The target was dynein light chain from Strongyloidea.

Target sequence: MNFASRRKMSARRRESRRWRDPLEKALRPENILLKETNASKAKASDAILLLGRAIEECGIENEIATFLKKKFDEKHGDTWQCIVGRNFGMHLDCVEFIHMYISKISILLFRC

Starting nanobody (the binder), numbered sequentially along the chain: QVQLVESGGGLVQAGGSLRLSCTASGYTSGIMAMAWYRQAPGKERELVAAIYKQGVEVYADSVKGRFTISRDNTKNTVSLQMDSLKPEDTAVYYCNARTLDEATLLAENFWGQGTQVTVSS

This is the structural model for those sequences.
């Protein structure tokens, strides 16, 4: 399902909390869990912080994935990939990965 | 099901140090992360620092280099060493524990009662 595009964090916050449903209330930085990673602690810490910022700036899952991928490419070098979704299975043999949850949303940030 | 007890708050002069401590009891086997949050009057509660089960530490930008989170896994105690304190650090500090039941994927947050930290100039 396509959510409305969100261009700016300030515009979203200015428009009222009626866009926030119960699931959006669960999308808070204090609900971020680190499930598994083989990346360095510094990269994992960056990923958790960036996910917190992405939640506040983005309105839909593919915006979060793009935000994380782009920020990681900028800071940690090319080429990162990111999958954000609720119910998916996967098996990847990657050089580095960081697997996080927020509520029932899974975020996989990886580089092969 | 998780009870959190904080200690170590108080009044300190700017530039000084404090060490907060938080001990978890009850259902502690499901704890995935422990954290400190703070709330100043009229402001929203904000993350200060977190430590994840895997040893990953996260800090708010405003406290990086000044605060250090650590955990004693055998005692389920998390500590926050606060150095170079500023008046802007004045707030009620809350301990947080995040649990996950991996069988059901149910997640919960548990909170302490809070401890006051006041930094005078």
């Amino acid at each position: 399902m396509n959510f409305a595009s969100r261009r700016k964090m300030s515009a979203r916050r200015r428009e009222s909390r009626r866009w926030r449903d119960p699931l959006e209330k669960a999308l808070r930085p204090e609900n971020i869990l680190l499930k598994e990673t083989n990346a360095s602690k510094a990269k994992a810490s960056d990923a958790i912080l960036l996910l917190g910022r992405a939640i506040e700036e983005c309105g839909i899952e593919n915006e979060i994935a793009t935000f994380l991928k782009k920020k990681f490419d900028e800071k940690h070098g090319d080429t990162w990939q990111c999958i954000v979704g609720r119910n998916f299975g996967m098996h990847l043999d990657c050089v580095e990965f960081i697997h996080m949850y927020i509520s029932k949303i899974s975020i996989l940030l990886f580089r092969c | 099901q998780v009870q959190l007890v904080e200690s170590g708050g108080g009044l300190v002069q700017a530039g000084g140090s404090l060490r907060l401590s938080c001990t978890a009891s009850g259902y502690t086997s499901g704890i995935m992360a422990m954290a400190w949050y703070r709330q100043a009057p009229g402001k929203e509660r904000e993350l200060v620092a977190a430590i994840y089960k895997q040893g990953v530490e996260v800090y708010a930008d405003s406290v990086k280099g000044r605060f250090t989170i650590s955990r004693d896994n055998t005692k389920n105690t998390v500590s926050l060493q606060m150095d170079s304190l500023k008046p802007e650090d004045t707030a009620v500090y809350y301990c947080n524990a995040r649990t996950l039941d991996e069988a059901t994927l149910l997640a919960e947050n548990f909170w302490g009662q809070g401890t006051q930290v006041t930094v005078s100039s």

All structures and changes in binding described here were predicted by computation, and none was measured.

## Step 1: Val56 to Met

Mutating Val56 to Met in CDR2 of the starting design, the first template, gave a large predicted loss in binding. Valine had rested against target Leu34, Lys41, Ala44 and Ser45, where a strand meets a helix. The methionine variant could not be placed reliably, which suggested that this site suited a compact side chain better than a long, flexible one.

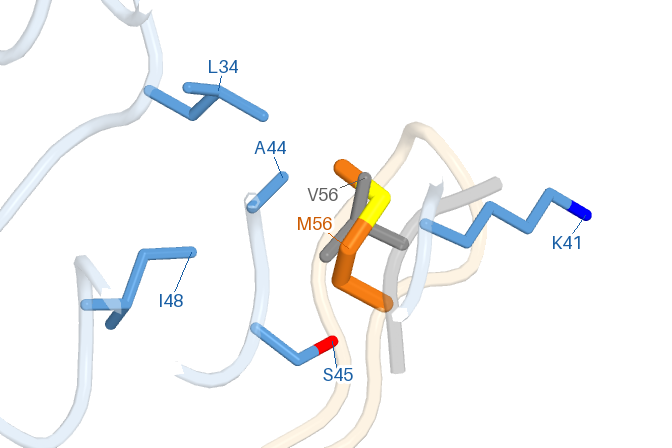
Val56 to Met beside target Leu34, Lys41, Ala44 and Ser45, with the old side chain gray, the new one orange and target residues blue. In every panel, a dashed line is a polar contact in that particular model; the discussion ignores those that don't recur across predictions.

## Step 2: Tyr52, Leu100 and Leu105

Tyr52 to His in CDR2 was combined with Leu100 to Val and Leu105 to Thr in CDR3. Predicted affinity was far lower. Tyr52 had lain against target Leu33, Leu34 and Ile48 and hydrogen-bonded to the Ile32 backbone, while Leu100 had touched Leu33 and Leu105 had only grazed the target. No dependable complex emerged. Each replacement was smaller or more polar, so lost hydrophobic contact was a plausible cause, though no single mutation could be blamed.

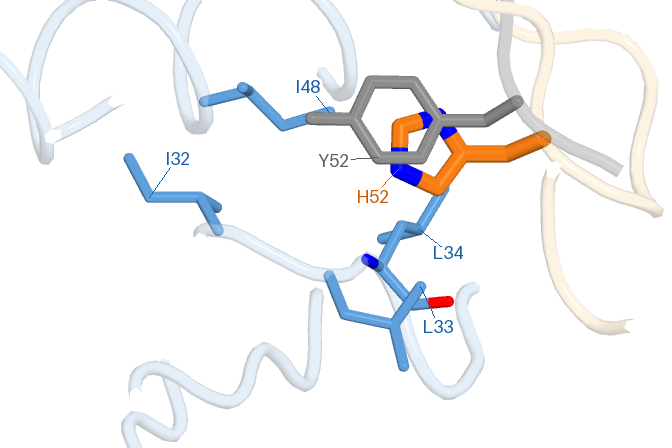
Tyr52 to His, with target Ile32, Leu33, Leu34 and Ile48.

## Step 3: Asn109 to His

Changing Asn109 to His in CDR3 left predicted affinity about the same. Asparagine had hydrogen-bonded to target Asn31. In a different pose, histidine bonded to target Asp21 and lay against Pro22 and Leu23. The new arrangement offered no advantage, and the template was kept.

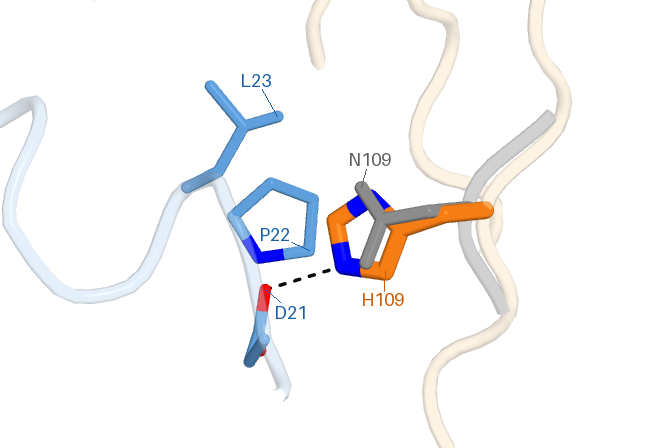
Asn109 to His near target Asp21, Pro22 and Leu23, with the template superposed on the variant's pose.

## Step 4: Asn109 to Asp

At the same position, Asn109 to Asp produced a predicted loss. The hydrogen bond to target Asn31 dwindled to a faint contact, although binder Leu100 reached target Tyr101. Aspartate lacks the amide's hydrogen-bond donor, and its negative charge may also have been unwelcome near target Glu30.

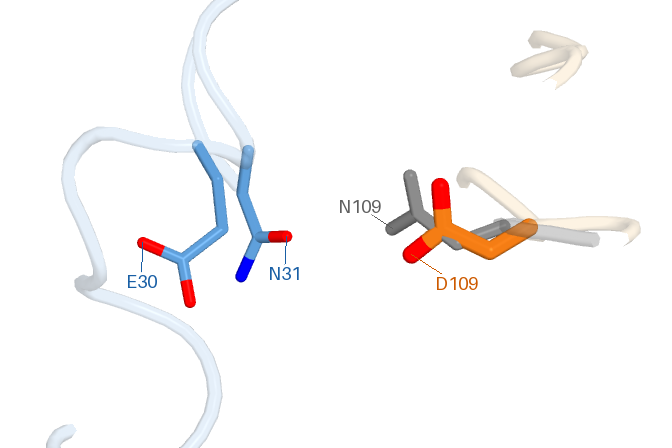
Asn109 to Asp, with target Glu30 and Asn31.

## Step 5: Ala107 to Val

The CDR3 mutation Ala107 to Val brought a predicted gain. Alanine had scarcely reached target Leu33, whereas valine settled against both Leu33 and Asn31, probably filling spare room. Nearby, binder Leu100 met target Tyr101, Leu106 met Lys104, and Asn109 bonded to the Glu30 backbone, while framework Tyr37 lost touch with Glu30. This variant became the template.

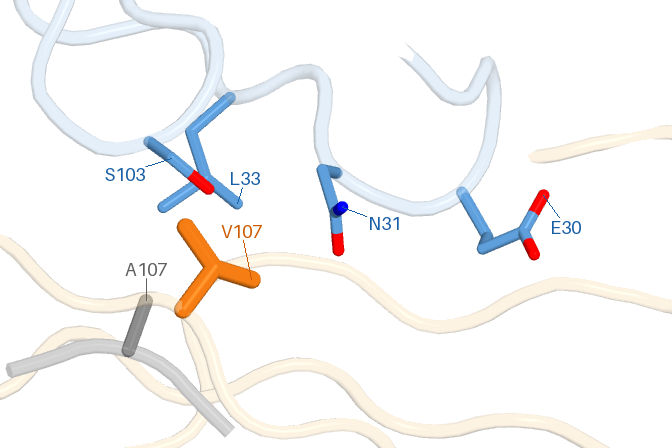
Ala107 to Val, with target Glu30, Asn31, Leu33 and Ser103.

## Step 6: Tyr52, Glu57 and Arg98

Together, Tyr52 to Val and Glu57 to Ile in CDR2 and Arg98 to Asn in CDR3 caused a large predicted loss. Valine gave up the ring's packing on target Leu33 and Ile48 and barely reached Leu34. Arg98 had bonded to the backbones of target Glu30 and Ile32 and leaned on Glu30 and Leu33, but asparagine kept only the Glu30 bond. Ile57 preserved the main-chain bond to target Ser45, so the shortened side chains at 52 and 98 were the likelier causes.

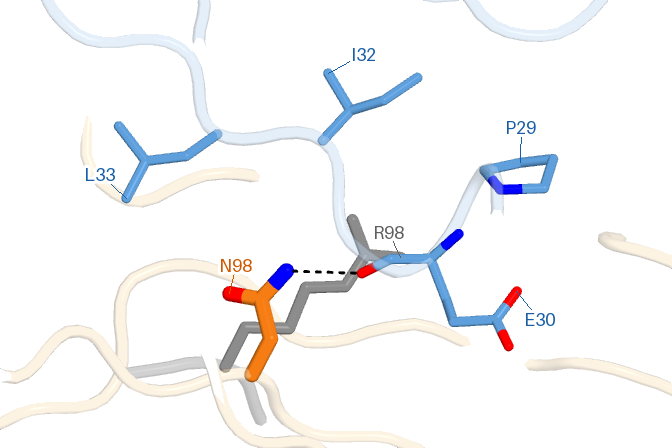
Arg98 to Asn, with target Pro29, Glu30, Ile32 and Leu33.

## Step 7: Leu105 to Gly

Predicted binding was essentially unchanged by Leu105 to Gly in CDR3. Leucine's packing against target Tyr101 gave way to main-chain hydrogen bonds with Tyr101 and Lys104, and the backbone of binder Val107 bonded to target Ser103. The exchange appeared to be an even one, and the template retained leucine.

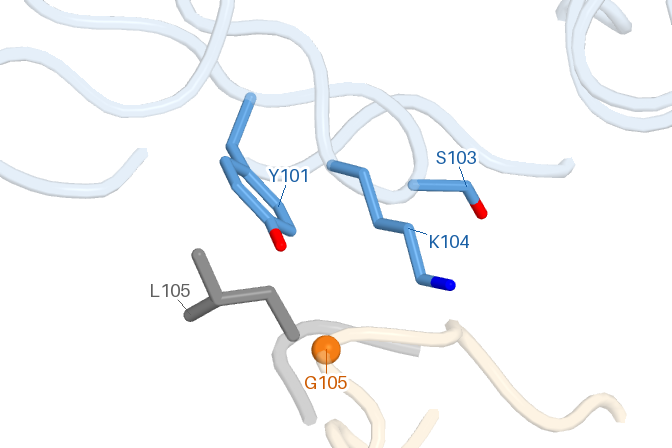
Leu105 to Gly, with target Tyr101, Ser103 and Lys104.

## Step 8: Arg98 to Ile

With Arg98 mutated to Ile in CDR3, predicted affinity was lower. Isoleucine has no side-chain donors to replace arginine's hydrogen bonds, and it only brushed target Glu30 and Ile32. Binder Leu100, Leu106 and Val107 also lost contacts, suggesting that arginine helped seat the whole loop. New packing of framework Tyr37 and Trp111 against target Glu30 did not compensate.

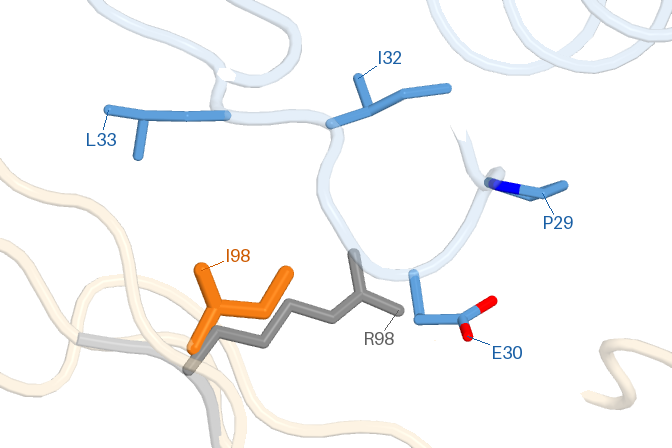
Arg98 to Ile, with target Pro29, Glu30, Ile32 and Leu33.

## Step 9: Tyr52 to Pro

Tyr52 to Pro in CDR2 resulted in a large predicted loss. The aromatic ring had covered target Leu33, Leu34 and Ile48, and without it the model found no trustworthy binding position. Proline was probably too small to span that hydrophobic patch, and its constrained backbone may have distorted CDR2.

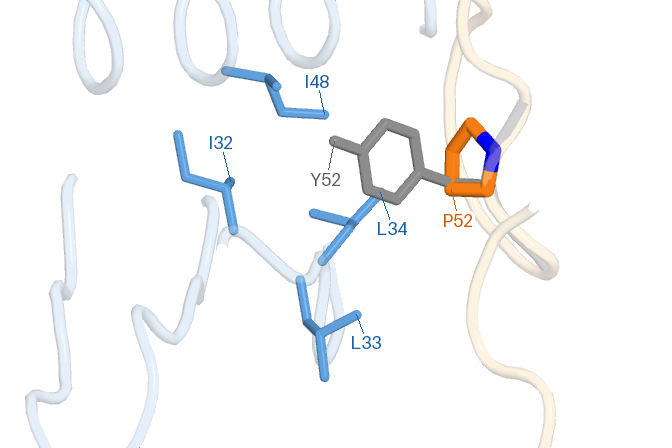
Tyr52 to Pro near target Ile32, Leu33, Leu34 and Ile48, with the variant superposed on the template's pose.

## Step 10: Val107 to Tyr

Enlarging Val107 to Tyr in CDR3 lowered predicted affinity. Tyrosine kept the contacts with target Asn31 and Leu33, and it added packing and a hydrogen bond at Ser103. However, binder Leu106 left target Lys104, and Asn109 lost its hold on target Glu30. The ring seemed to gain its contacts at its neighbors' expense, in a site that suited something larger than alanine but smaller than tyrosine.

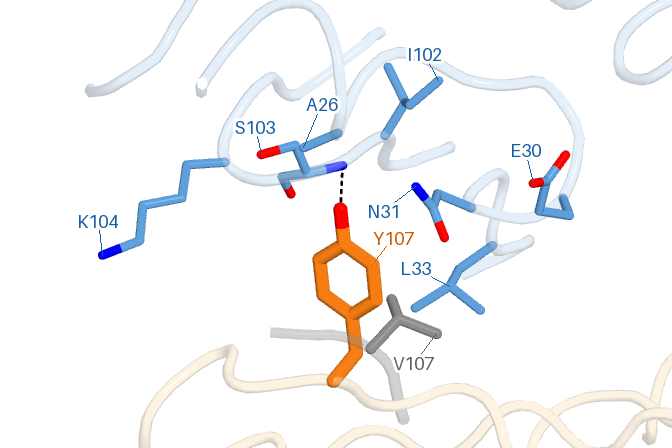
Val107 to Tyr, with target Glu30, Asn31, Leu33, Ser103 and Lys104.

## Step 11: Tyr52 to Phe

A predicted gain followed the mutation of Tyr52 to Phe in CDR2. Phenylalanine covered the same target residues, Leu33, Leu34 and Ile48. Tyrosine's original hydrogen bond was already absent in the template, so removing the hydroxyl may have spared a polar group an unfavorable burial. In CDR3, the backbone of Leu105 also bonded to target Tyr101 and Lys104, and that of Val107 to Ser103. The Phe52 variant was adopted as the template.

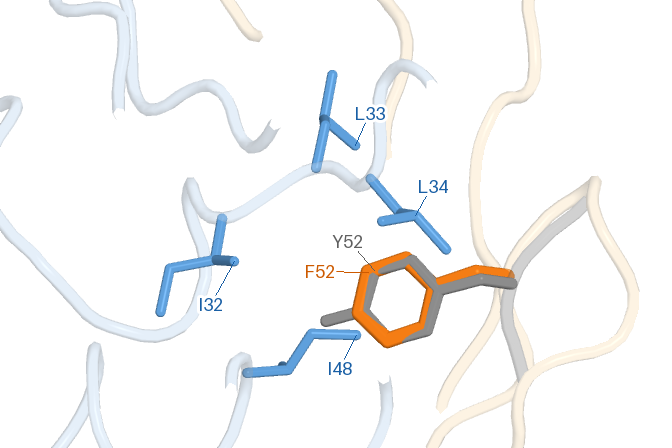
Tyr52 to Phe, with target Ile32, Leu33, Leu34 and Ile48.

## Step 12: Arg98 to Gly

Arg98 to Gly in CDR3 gave a predicted loss. The bonds to the target backbone at Glu30 and Ile32 vanished, as did the main-chain bonds made by binder Leu105 and Val107. Binder Tyr37 bonded to target Glu30 and binder Glu102 paired with target Lys35, but these were insufficient. As with isoleucine, removing arginine appeared to unsettle the rest of the loop.

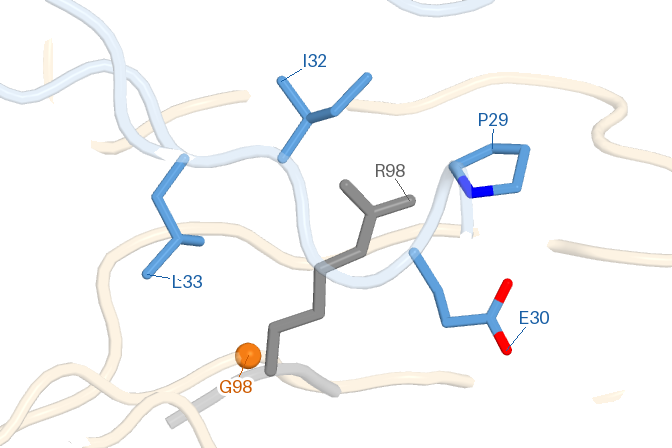
Arg98 to Gly, with target Pro29, Glu30, Ile32 and Leu33.

## Step 13: Tyr59 to Trp

Replacing Tyr59 with Trp in CDR2 made no appreciable difference to predicted affinity. Tyrosine had only skimmed target Leu49, and tryptophan made no lasting contact. The position apparently lay too far toward the rim for a larger ring to help, and the template was unchanged.

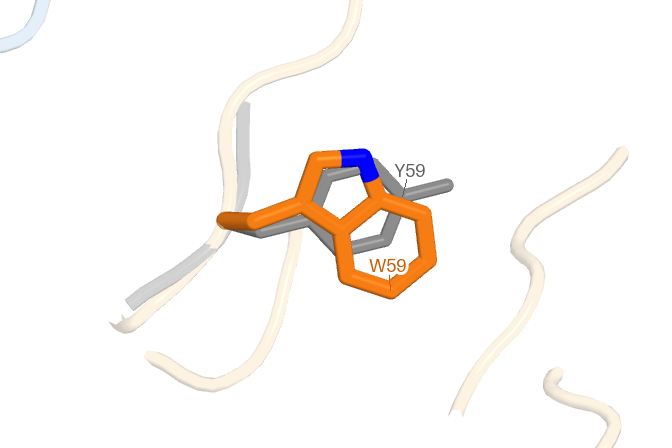
Tyr59 to Trp, with no target residue near enough to be drawn.

## Step 14: Leu106 to Ile

Leu106 to Ile in CDR3 was neutral for predicted binding. Either isomer lay against target Lys104, whose hydrocarbon stem can accommodate an aliphatic neighbor. The position of the branch seemed unimportant, and leucine stayed in the template.

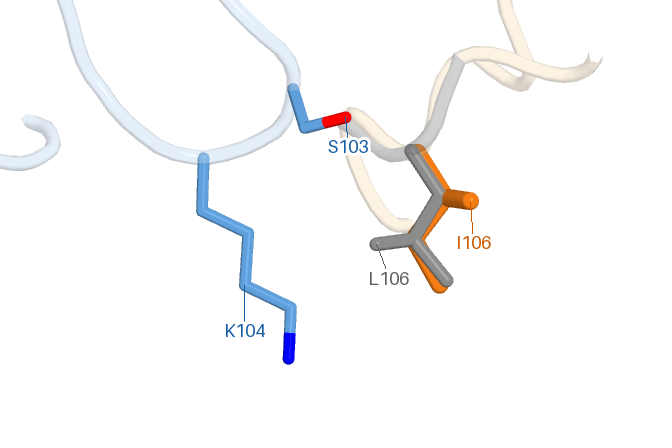
Leu106 to Ile, with target Ser103 and Lys104.

## Step 15: Met32, Gly55 and Leu105

Met32 to Glu in CDR1, Gly55 to Asp in CDR2 and Leu105 to Gly in CDR3 were introduced together, and predicted affinity was higher. Glutamate preserved methionine's packing on target Leu33 and added a salt bridge to Lys35. Asp55, like glycine, hardly met target Lys41. Gly105 kept the main-chain bonds to target Tyr101 and Lys104 while giving up side-chain packing.

Elsewhere, binder Phe52 reached target Ile32, Gln54 moved from target Leu34 and Lys35 to the Thr37 backbone, and binder Lys53 came close to the like charge of Lys35. The salt bridge was an attractive explanation, since Gly105 had been neutral on an earlier template, but it was not tested alone. All three mutations entered the template.

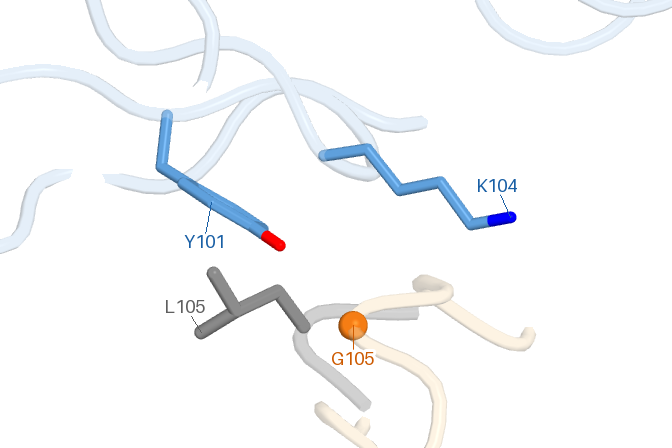
Leu105 to Gly, with target Tyr101 and Lys104.

## Step 16: Glu32, Phe52 and Val58

Combining Glu32 to Asn in CDR1 with Phe52 to Tyr and Val58 to Ile in CDR2 led to a large predicted loss. The binder took up another pose, and Asn32 had neither the Leu33 contact nor the Lys35 salt bridge. Tyr52 left the hydrophobic patch for target Leu23, Leu27, Ile55 and Glu56. Valine had lain along target Ser45, Ile48 and Leu49, but Ile58 met Ala26 and Leu27. Even these modest chemical changes displaced the interface, although their separate effects were unresolved.

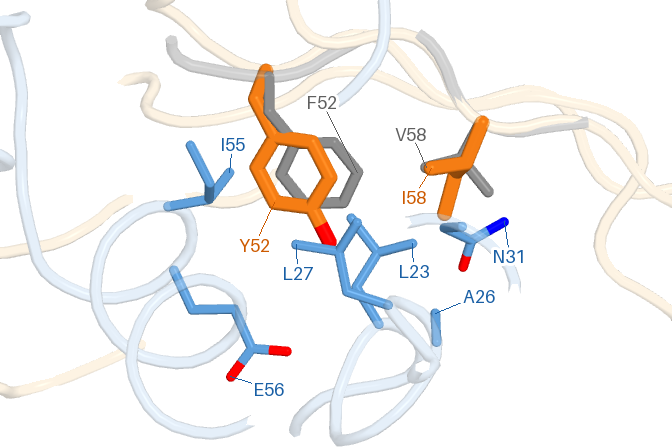
Phe52 to Tyr and Val58 to Ile near target Leu23, Ala26, Leu27, Ile55 and Glu56, with the template superposed on the variant's pose.

## Step 17: Glu32 to Thr

On its own, Glu32 to Thr in CDR1 left predicted affinity far lower. The pose changed, and threonine made no sustained contact in place of those with target Leu33 and Lys35. Because uncharged methionine had served here earlier, charge was probably only part of the explanation. Methionine and glutamate both have long side chains, and short, branched threonine may have been unable to reach Leu33.

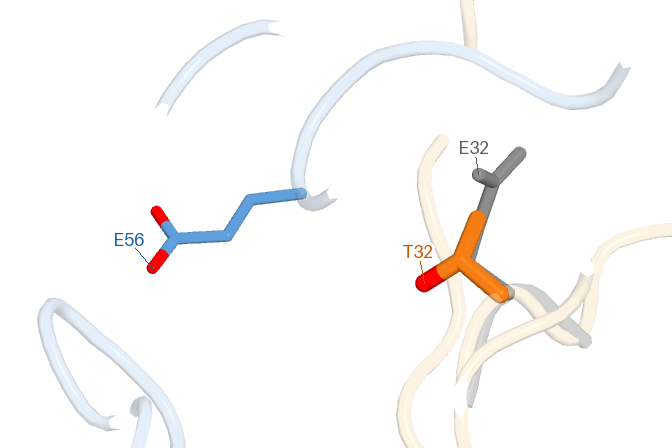
Glu32 to Thr and target Glu56, with the template superposed on the variant's pose.

## Step 18: Glu32, Phe52 and Val56

Glu32 to Tyr in CDR1, with Phe52 to Leu and Val56 to Ala in CDR2, produced a large predicted loss. No reliable structure of the complex was obtained, so there were no new contacts to explain the result. The mutations had removed the partner of target Lys35, the aromatic ring over Leu33, Leu34 and Ile48, and some of the bulk against Ala44 and Ser45. Any of these could have contributed.

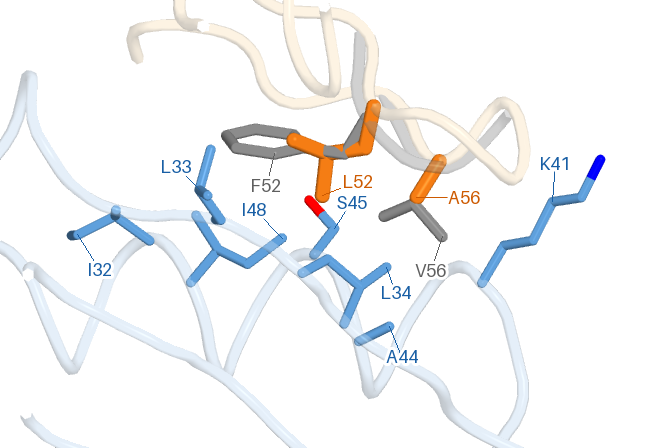
Phe52 to Leu and Val56 to Ala near target Leu33, Leu34, Ala44, Ser45 and Ile48, with the variant superposed on the template's pose.

## Step 19: Ala33, Arg98 and Gly105

Ala33 to Ile in CDR1 was paired with Arg98 to Met and Gly105 to Ile in CDR3, and predicted affinity fell sharply. Binder residue 33 remained marginal, brushing target Ile32 instead of Leu33. Methionine retained arginine's packing on target Leu33 but not its hydrogen bonds, and Ile105 lost hold of target Tyr101 and Lys104. Binder Phe52 and Gln54 also lost contacts. The result fitted the earlier losses at position 98, without isolating that mutation.

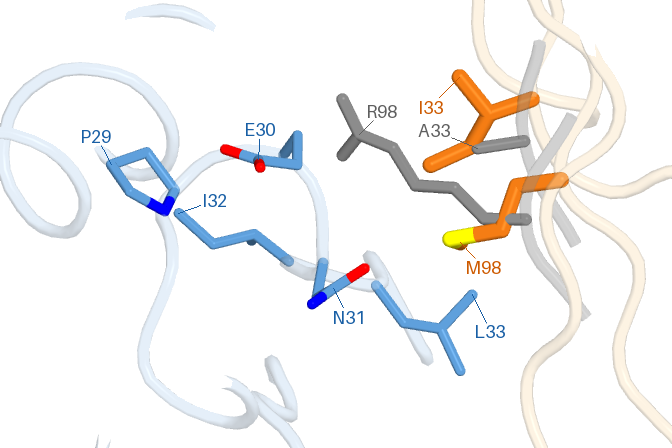
Arg98 to Met and Ala33 to Ile, with target Pro29, Glu30, Asn31, Ile32 and Leu33.

## What the predictions favored

The best design was the template from step 15, which carried Met32 to Glu, Tyr52 to Phe, Gly55 to Asp, Leu105 to Gly and Ala107 to Val. It showed a large predicted gain over the start, with a confidently modeled interface.

Final sequence: QVQLVESGGGLVQAGGSLRLSCTASGYTSGIEAMAWYRQAPGKERELVAAIFKQDVEVYADSVKGRFTISRDNTKNTVSLQMDSLKPEDTAVYYCNARTLDEATGLVENFWGQGTQVTVSS

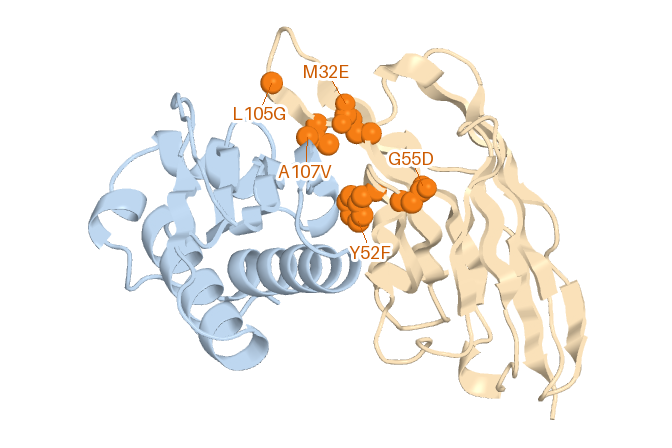
The final complex, with the target pale blue, the binder pale orange and the side chains that differ from the start as orange spheres.

The predictions favored a binder centered on the target's hydrophobic patch of Ile32, Leu33, Leu34 and Ile48. An aromatic ring at binder position 52 covered it, with phenylalanine preferred to tyrosine. Valines at 56 and 58 lay along the adjoining helix, and a valine at 107 fitted against target Asn31 and Leu33.

Around this core, the favored side chains supplied reach and polar partners. Binder position 32 suited a long residue that touched target Leu33, with glutamate also pairing with Lys35. Arg98 bonded to the target backbone at Glu30 and Ile32, and the neutral amide of Asn109 engaged target Glu30 and Asn31. Position 105 bound target Tyr101 and Lys104 through its main chain, with either glycine or leucine, while positions 59 and 106 tolerated conservative changes.

The predictions argued against giving up the ring at 52 or the arginine at 98, and against threonine at 32, methionine at 56, tyrosine at 107 and aspartate at 109.